# Reading substitutions in a nanobody against a DUF1508 protein

The target is a DUF1508 domain-containing protein from Hyellaceae, possibly a single domain of it.

Target sequence: MKIKALIGIEDYSLMVCHCSGNLYHFSIMNQENILHNFEGIYPSVENAIARGKAVVNTLKHRTQNTFDHTK

Starting nanobody, numbered sequentially: QVQLVESGGGSVQPGESLRLSCQASGRVFSLVNAAWYRQAPGKQRELVARIFFSGNAEYGDSAWGRFTISRDNTRNTVYLQMTSLNVEDTAVYYCNGLVITDEDDPRPDNYWGRGTQVTVSS

Modelled complex:
């Protein structure tokens, strides 16, 4: 797996890696831990970055106050 | 084969400034996160400052308002600008870094420098 992107977002790092073929995974790290390790199968670096950023945004809102609790 | 190399330590008088540097050298793909710690004689090692890959920074109580951590990602280097030094800042300063050594094995590892002495005395 080769690193294709490493992006800092506040206290998180988002890493996108190429695997075999034209497929990409993302990983998310904080200071000490890998929070998401080579997640997903995405067809491009851009797609993997977009998905990884969405996950970082969810992690920033740790309470997870979702609409699921209304039903 | 990876080394964190500190420099910039030395002896100064109270009120003076120093700039410490820490460079990740050897087989280094990326320095991801980094921190400065210090240990004075007879005391436990304490966090001085940390910096994330984004450039976001956090400071320990002893550094607040006087020290600034920064980084140059193109040189895999982290800096600590220390101003208004006083005798209580006398310590060995250690660099700590989370390093990816190989782009084909993207698991980070933690490394420590050997430390650089800072001495503040009149």
């Amino acid at each position: 797996m080769k690193i294709k992107a490493l992006i800092g977002i506040e206290d998180y790092s988002l890493m996108v890696c190429h695997c075999s073929g034209n497929l990409y995974h993302f990983s998310i790290m904080n200071q000490e831990n890998i929070l998401h390790n080579f997640e997903g199968i995405y067809p491009s670096v851009e797609n993997a970055i977009a998905r990884g950023k969405a996950v970082v945004n969810t992690l920033k809102h740790r309470t997870q106050n979702t609409f699921d609790h209304t039903k | 084969q990876v080394q964190l190399v500190e420099s910039g330590g030395g002896s100064v008088q109270p009120g003076e400034s120093l700039r410490l540097s820490c460079q990740a050298s050897g087989r280094v793909f990326s320095l991801v996160n980094a921190a400065w710690y210090r240990q004075a004689p007879g005391k436990q090692r304490e966090l001085v400052a940390r910096i994330f890959f984004s450039g976001n920074a956090e400071y320990g109580d002893s550094a607040w308002g006087r020290f600034t951590i920064s980084r140059d990602n193109t040189r895999n280097t982290v800096y600590l600008q220390m101003t208004s030094l006083n005798v209580e800042d006398t310590a060995v300063y250690y660099c700590n870094g989370l390093v990816i050594t190989d782009e084909d094995d993207p698991r980070p590892d933690n490394y420590w420098g050997r430390g650089t002495q800072v001495t503040v005395s009149s």

Nothing here was measured: every structure and outcome is a computer prediction.

## N33Y and E58K

Binder Asn33 in CDR1 grazes target Ser13, Asn30 and Gln31, while Glu58 in CDR2 sits near the like-charged target Asp11. What's the verdict on N33Y with E58K?

Result: Favourable, with predicted binding improving on the start. Tyr33 rests against target Gln31, and Lys58 forms a salt bridge with Asp11. Turning repulsion into attraction probably helps, though neither substitution is tested alone. This mutant becomes the current lead.

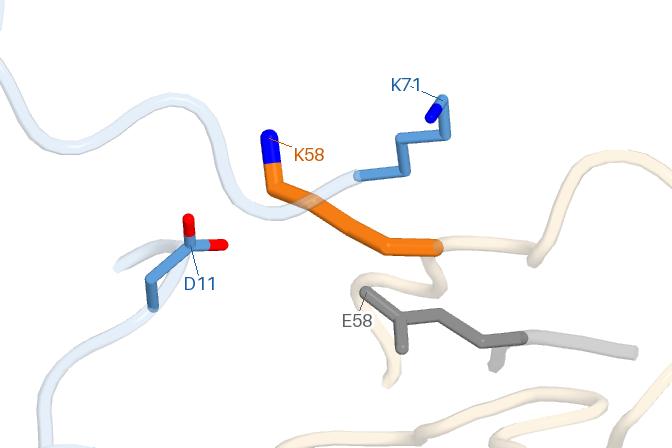
E58K beside target Asp11 and Lys71, with the old side chain gray, the new one orange and target residues blue. Here and below, any dashes link polar atoms that lie close in one sampled model; the text goes by what most predictions agree on, which may be fewer bonds.

## S30V and K58D

Binder Ser30 in CDR1 brushes target Leu6, and Lys58 pairs with target Asp11. What is the expected binding outcome of S30V with K58D?

Result: Probably greatly diminished binding. Val30 settles against Leu6, but Asp58 puts negative charge back beside Asp11, and the binder shifts position. Repulsion is a likely cause. Neither substitution is kept.

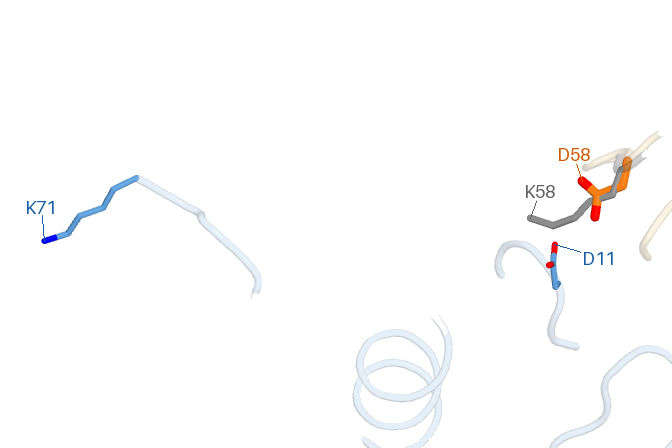
K58D with target Asp11 and Lys71.

## F53N and Y59L

In CDR2, binder Phe53 covers target Leu6 and Gly8, and Tyr59 just reaches target Lys71. Is the F53N/Y59L mutant a weaker or stronger partner?

Result: Weaker, the prediction suggests, so the current lead stands. Asn53 hydrogen-bonds to target Ser13, and Leu59 makes no lasting contact. Glycine leaves a strand's surface open to a flat ring, and a small amide probably cannot replace that cover.

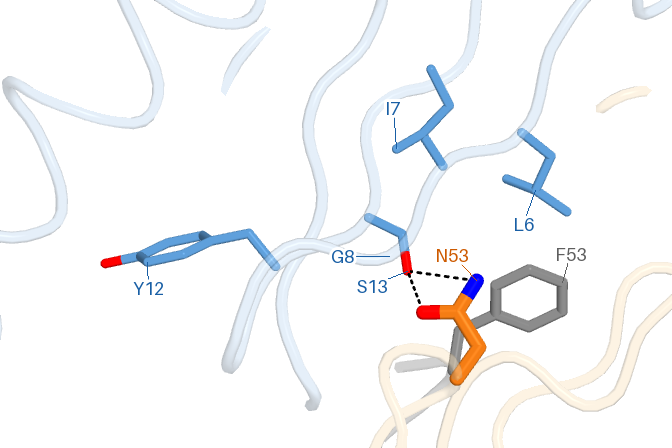
F53N with target Leu6, Gly8 and Ser13.

## F29Y and N56R

Binder Phe29 in CDR1 lies against target Ile3. Asn56 in CDR2 touches target Glu10 and hydrogen-bonds to Asp11. Is binding preserved, improved or reduced following F29Y and N56R?

Result: Improved, as modelled. Tyr29 keeps the Ile3 contact, while Arg56 forms salt bridges with both Glu10 and Asp11. Arginine's long, positively charged side chain plausibly suits this acidic loop. Both substitutions enter the current lead.

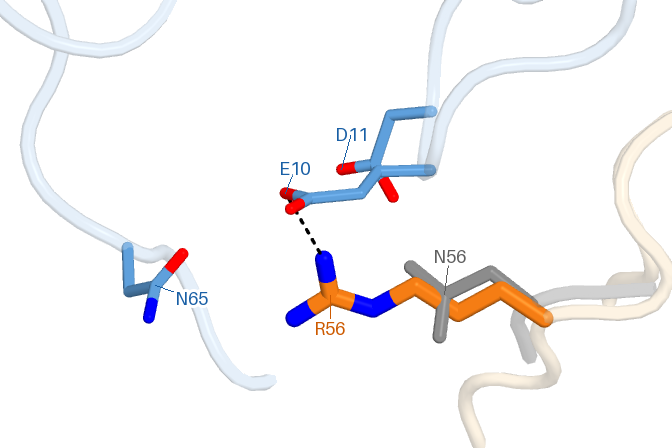
N56R with target Glu10, Asp11 and Asn65.

## Y33N and D104E

Binder Tyr33 leans on target Gln31, and Asp104 in CDR3 skims target Met1 and Lys2. Does the Y33N/D104E mutant bind more tightly or more loosely than the current lead?

Result: More tightly, by prediction, and it becomes the current lead. The restored binder Asn33 hydrogen-bonds to the target's own Asn33, and the longer Glu104 lies against Lys2. Binder Arg50 also gains a hydrogen bond to the target Gln31 backbone, and framework Trp64 meets target Lys71. Either substitution could be responsible, but the earlier gain may have owed little to Tyr33.

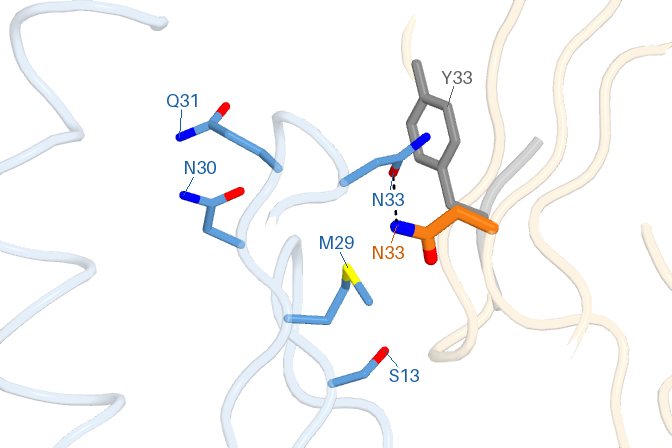
Y33N with target Asn30, Gln31 and Asn33.

## R56N and E103P

Binder Arg56 bridges target Glu10 and Asp11. Glu103 in CDR3 forms a salt bridge with target Lys2 and a backbone-to-backbone hydrogen bond with Ile3. What's the verdict on R56N with E103P?

Result: Unfavourable, with much weaker predicted binding. Asn56 still touches Glu10 and hydrogen-bonds to Asp11, and Pro103 keeps the backbone bond. The salt bridges at both positions vanish, which probably explains the drop. The mutant is discarded.

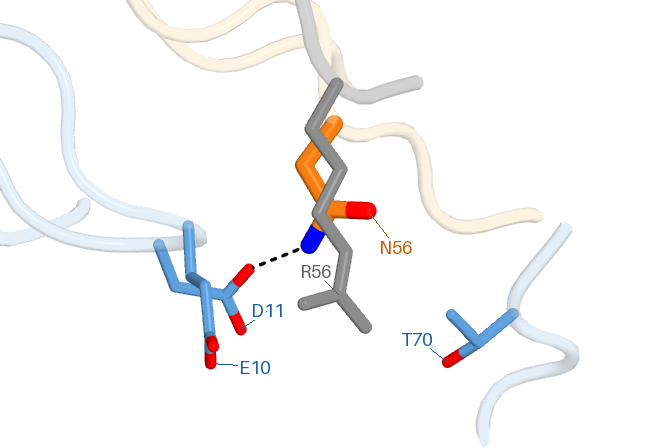
R56N with target Glu10, Asp11 and Thr70.

## S30A and D105E

Binder Ser30 only grazes target Leu6, as Asp105 in CDR3 does target Met1. What is the expected binding outcome of S30A with D105E?

Result: Probably diminished binding, leaving the current lead unchanged. Both new residues remain marginal, so their own contacts explain little. Elsewhere, binder Asn33 trades its hydrogen bond with target Asn33 for one to the Asn30 backbone, and binder Arg50 loses its bond to target Gln31. The effect may be indirect.

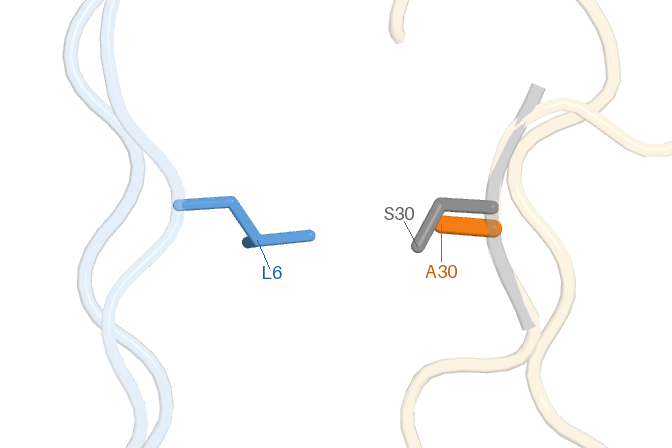
S30A with target Leu6.

## D105E and P108A

Binder Asp105 brushes target Met1, while Pro108, also in CDR3, nestles against target Met29. Is the D105E/P108A mutant a weaker or stronger partner?

Result: Weaker, it appears from the model, and it is set aside. Glu105 stays peripheral, and Ala108 hardly reaches target Met29 and Ile34. Losing proline's nonpolar ring may matter. However, both mutants carrying D105E lose the same hydrogen bonds from binder Asn33 and Arg50, so that substitution is also suspect.

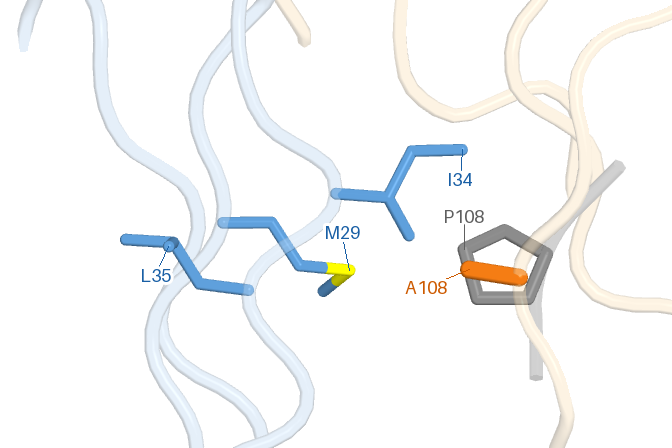
P108A with target Met29, Ile34 and Leu35.

## E103G and D109E

Binder Glu103 holds target Lys2 and the Ile3 backbone, whereas Asp109 in CDR3 has no stable contact. Is binding preserved, improved or reduced following E103G and D109E?

Result: Sharply reduced in the prediction. Gly103 merely brushes target Met1, Glu109 remains unengaged, and the binder repositions. Glycine removes the charge and adds flexibility, which may loosen the loop's hold on the target strand. The current lead stays.

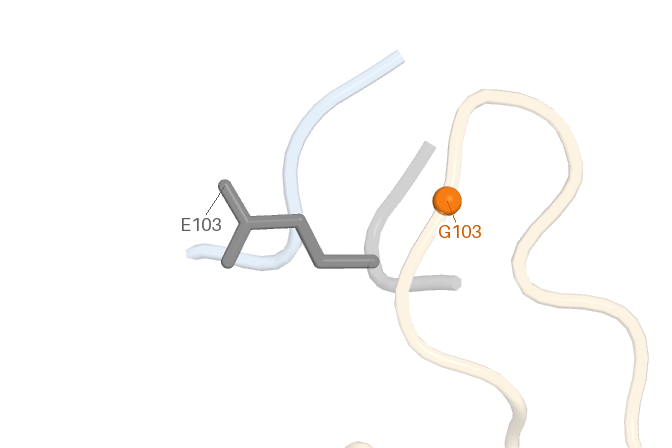
E103G with the earlier binder superimposed on the mutant, and no target residue near enough to draw.

## Y29I and P106S

Binder Tyr29 contacts target Ile3, and Pro106 in CDR3 sits on target Ile3, Met15 and Cys17. Does the Y29I/P106S mutant bind more tightly or more loosely than the current lead?

Result: Neither; it is predicted to bind about as well and is not adopted. Ile29 and Ser106 both touch Ile3. Binder Glu103 lets go of target Lys2 and Ile3, but Ser106 hydrogen-bonds to the target Met1 backbone and binder Pro108 reaches Met15. This alternative grip seems to compensate.

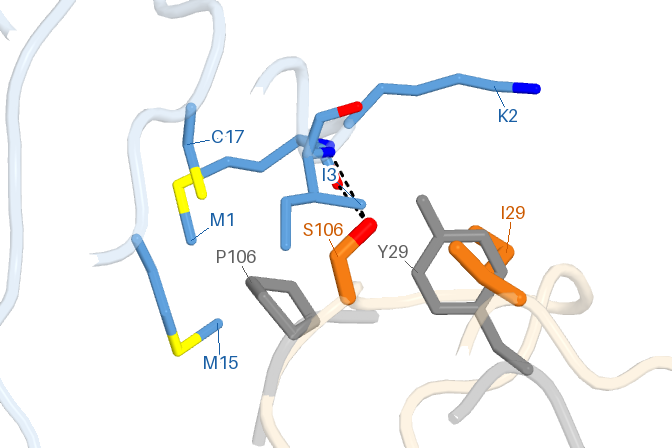
P106S and Y29I with target Met1, Lys2, Ile3, Met15 and Cys17.

## E103Y and P106Y

Binder Glu103 engages target Lys2 and Ile3, next to Pro106 on target Ile3, Met15 and Cys17. What's the verdict on E103Y with P106Y?

Result: Unfavourable, with a large predicted loss. Tyr103 finds no consistent partner, and Tyr106 lies on Lys2 and Ile3, away from Met15 and Cys17. The bulky rings apparently give up the old grip without an adequate replacement. Neither is retained.

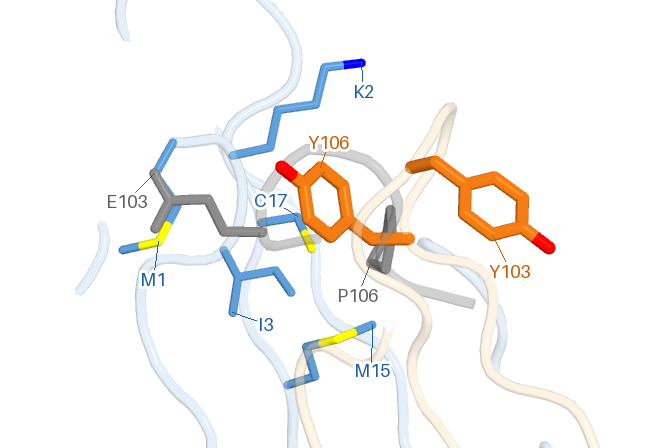
P106Y and E103Y with target Lys2, Ile3, Met15 and Cys17.

## S30G and F52D

Binder Ser30 skims target Leu6, and Phe52 in CDR2 rests against target Asp11 and Gln31. What is the expected binding outcome of S30G with F52D?

Result: Probably much diminished binding, so the current lead holds. The model cannot place this mutant reliably, and its contacts are unknown. Losing the ring and introducing negative charge near Asp11 are plausible causes, though Gly30 may contribute.

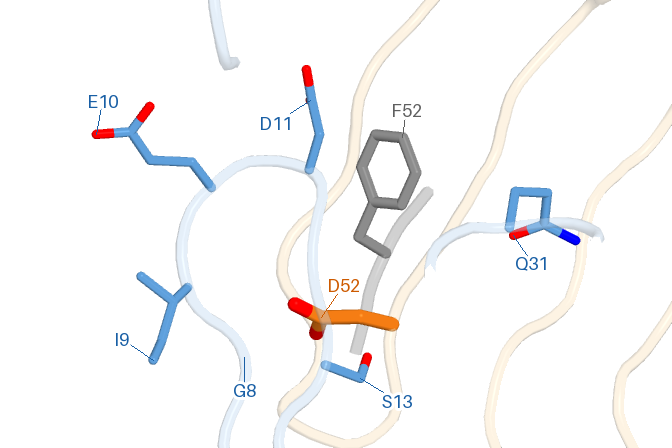
F52D with target Glu10, Asp11 and Gln31.

## S30N and S54D

Binder Ser30 lightly touches target Leu6. Ser54 in CDR2 fits against target Gly8, Ile9 and Glu10, hydrogen-bonding to the Glu10 backbone. Is the S30N/S54D mutant a weaker or stronger partner?

Result: Far weaker, it appears from the prediction, which yields no trustworthy binding arrangement. Aspartate may crowd serine's snug site and repel Glu10, although Asn30 cannot be excluded. The mutant is dropped.

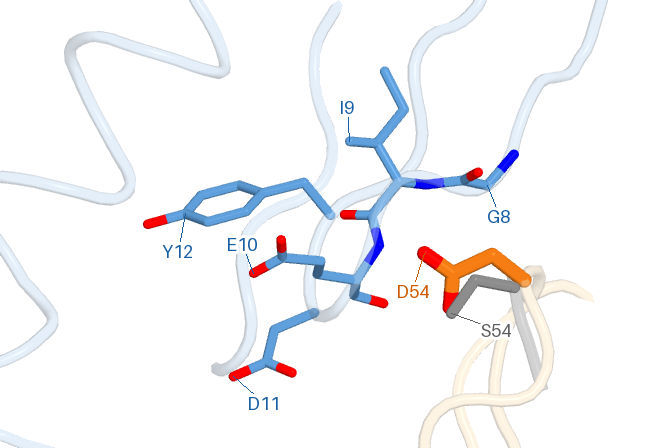
S54D superimposed on the earlier design's pose, with target Gly8, Ile9, Glu10 and Asp11.

## N33S and P106V

Binder Asn33 hydrogen-bonds to target Asn33, and Pro106 covers target Ile3, Met15 and Cys17. Is binding preserved, improved or reduced following N33S and P106V?

Result: Greatly reduced, as computed, and neither substitution is kept. Ser33 touches target Gln31 but lacks the hydrogen bond, while Val106 retains proline's partners and adds target Phe38. The lost bond or proline's lost rigidity may contribute, but the contacts hardly explain so large a fall.

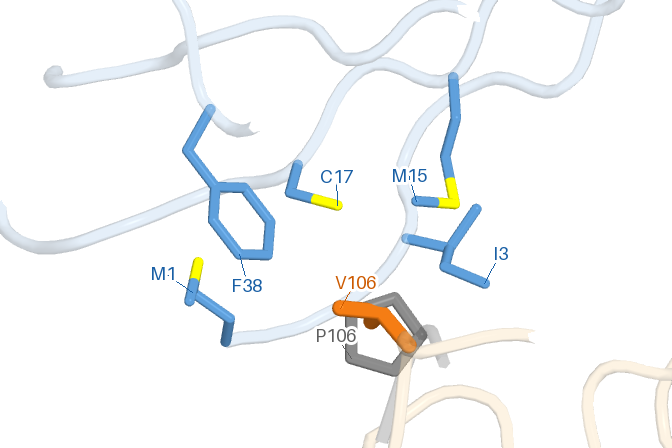
P106V with target Ile3, Met15, Cys17 and Phe38.

## V32L and F52N

Binder Val32 in CDR1 grazes target Leu6 and Ser13, and Phe52 lies against target Asp11 and Gln31. Does the V32L/F52N mutant bind more tightly or more loosely than the current lead?

Result: Much more loosely, by prediction, with no dependable placement on the target. Asparagine is neutral, so charge alone is unlikely to explain the trouble at position 52. The missing ring may matter, as may Leu32's extra bulk. The current lead remains.

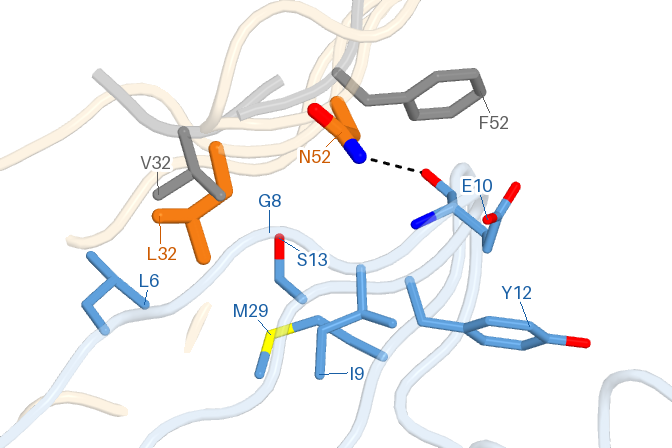
F52N and V32L with target Leu6, Gly8, Glu10 and Ser13.

## N33L and F52M

Binder Asn33 bonds with target Asn33, while Phe52 contacts target Asp11 and Gln31. What's the verdict on N33L with F52M?

Result: Unfavourable, with far weaker modelled binding, so it is rejected. Leu33 touches Gln31 but its side chain cannot hydrogen-bond. Binder Arg50 loses its bond to Gln31, and binder Leu98 leaves target Met29 and Asn33. Met52 keeps phenylalanine's partners, though a flexible chain may fit less well than a flat ring.

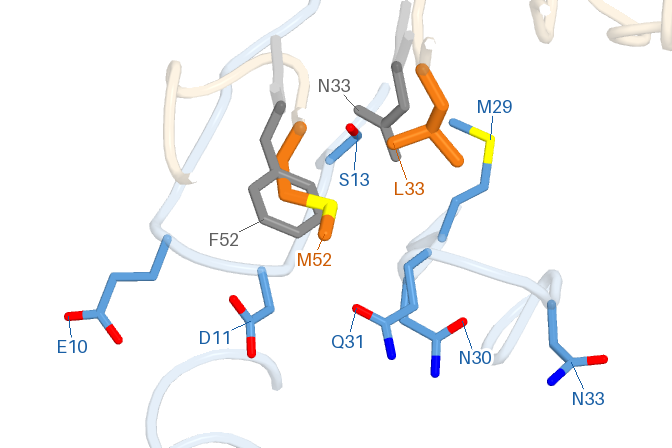
F52M and N33L with target Asp11, Gln31 and Asn33.

## The final design

The best design overall is the lead established by Y33N and D104E. It differs from the start by F29Y, N56R, E58K and D104E, and is predicted to bind far better, with a confidently modelled interface.

Final sequence: QVQLVESGGGSVQPGESLRLSCQASGRVYSLVNAAWYRQAPGKQRELVARIFFSGRAKYGDSAWGRFTISRDNTRNTVYLQMTSLNVEDTAVYYCNGLVITDEEDPRPDNYWGRGTQVTVSS

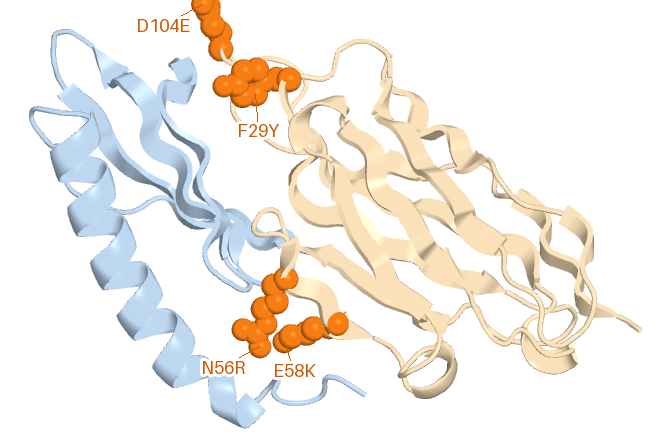
The whole final complex, with the target pale blue, the binder pale orange and side chains that differ from the start as orange spheres.

## What this target wants

Because substitutions come in pairs, each positional preference is an inference. At the target's acidic Glu10–Asp11 loop, the predictions favour positive charge from binder Arg56 and Lys58, with a small, neutral Ser54 bonding to the backbone. They favour aromatic rings at binder 52, against target Asp11 and Gln31, and at 53, over target Leu6 and Gly8. Binder Asn33 and Arg50 supply hydrogen bonds to target Asn33 and Gln31.

In CDR3, they favour glutamates at 103 and 104 beside target Lys2, and compact prolines at 106 and 108 on the nonpolar Ile3, Met15, Cys17 and Met29. Serine at 106 appears tolerable with a different set of backbone bonds, and either tyrosine or isoleucine at binder 29 can cover target Ile3.

The predictions argue against acidic side chains at binder 52, 54 or 58, removing either CDR2 phenylalanine, and placing tyrosines at 103 and 106 together. Even marginal positions call for care, since every mutant altering binder Ser30 or Asp105 is predicted to bind worse.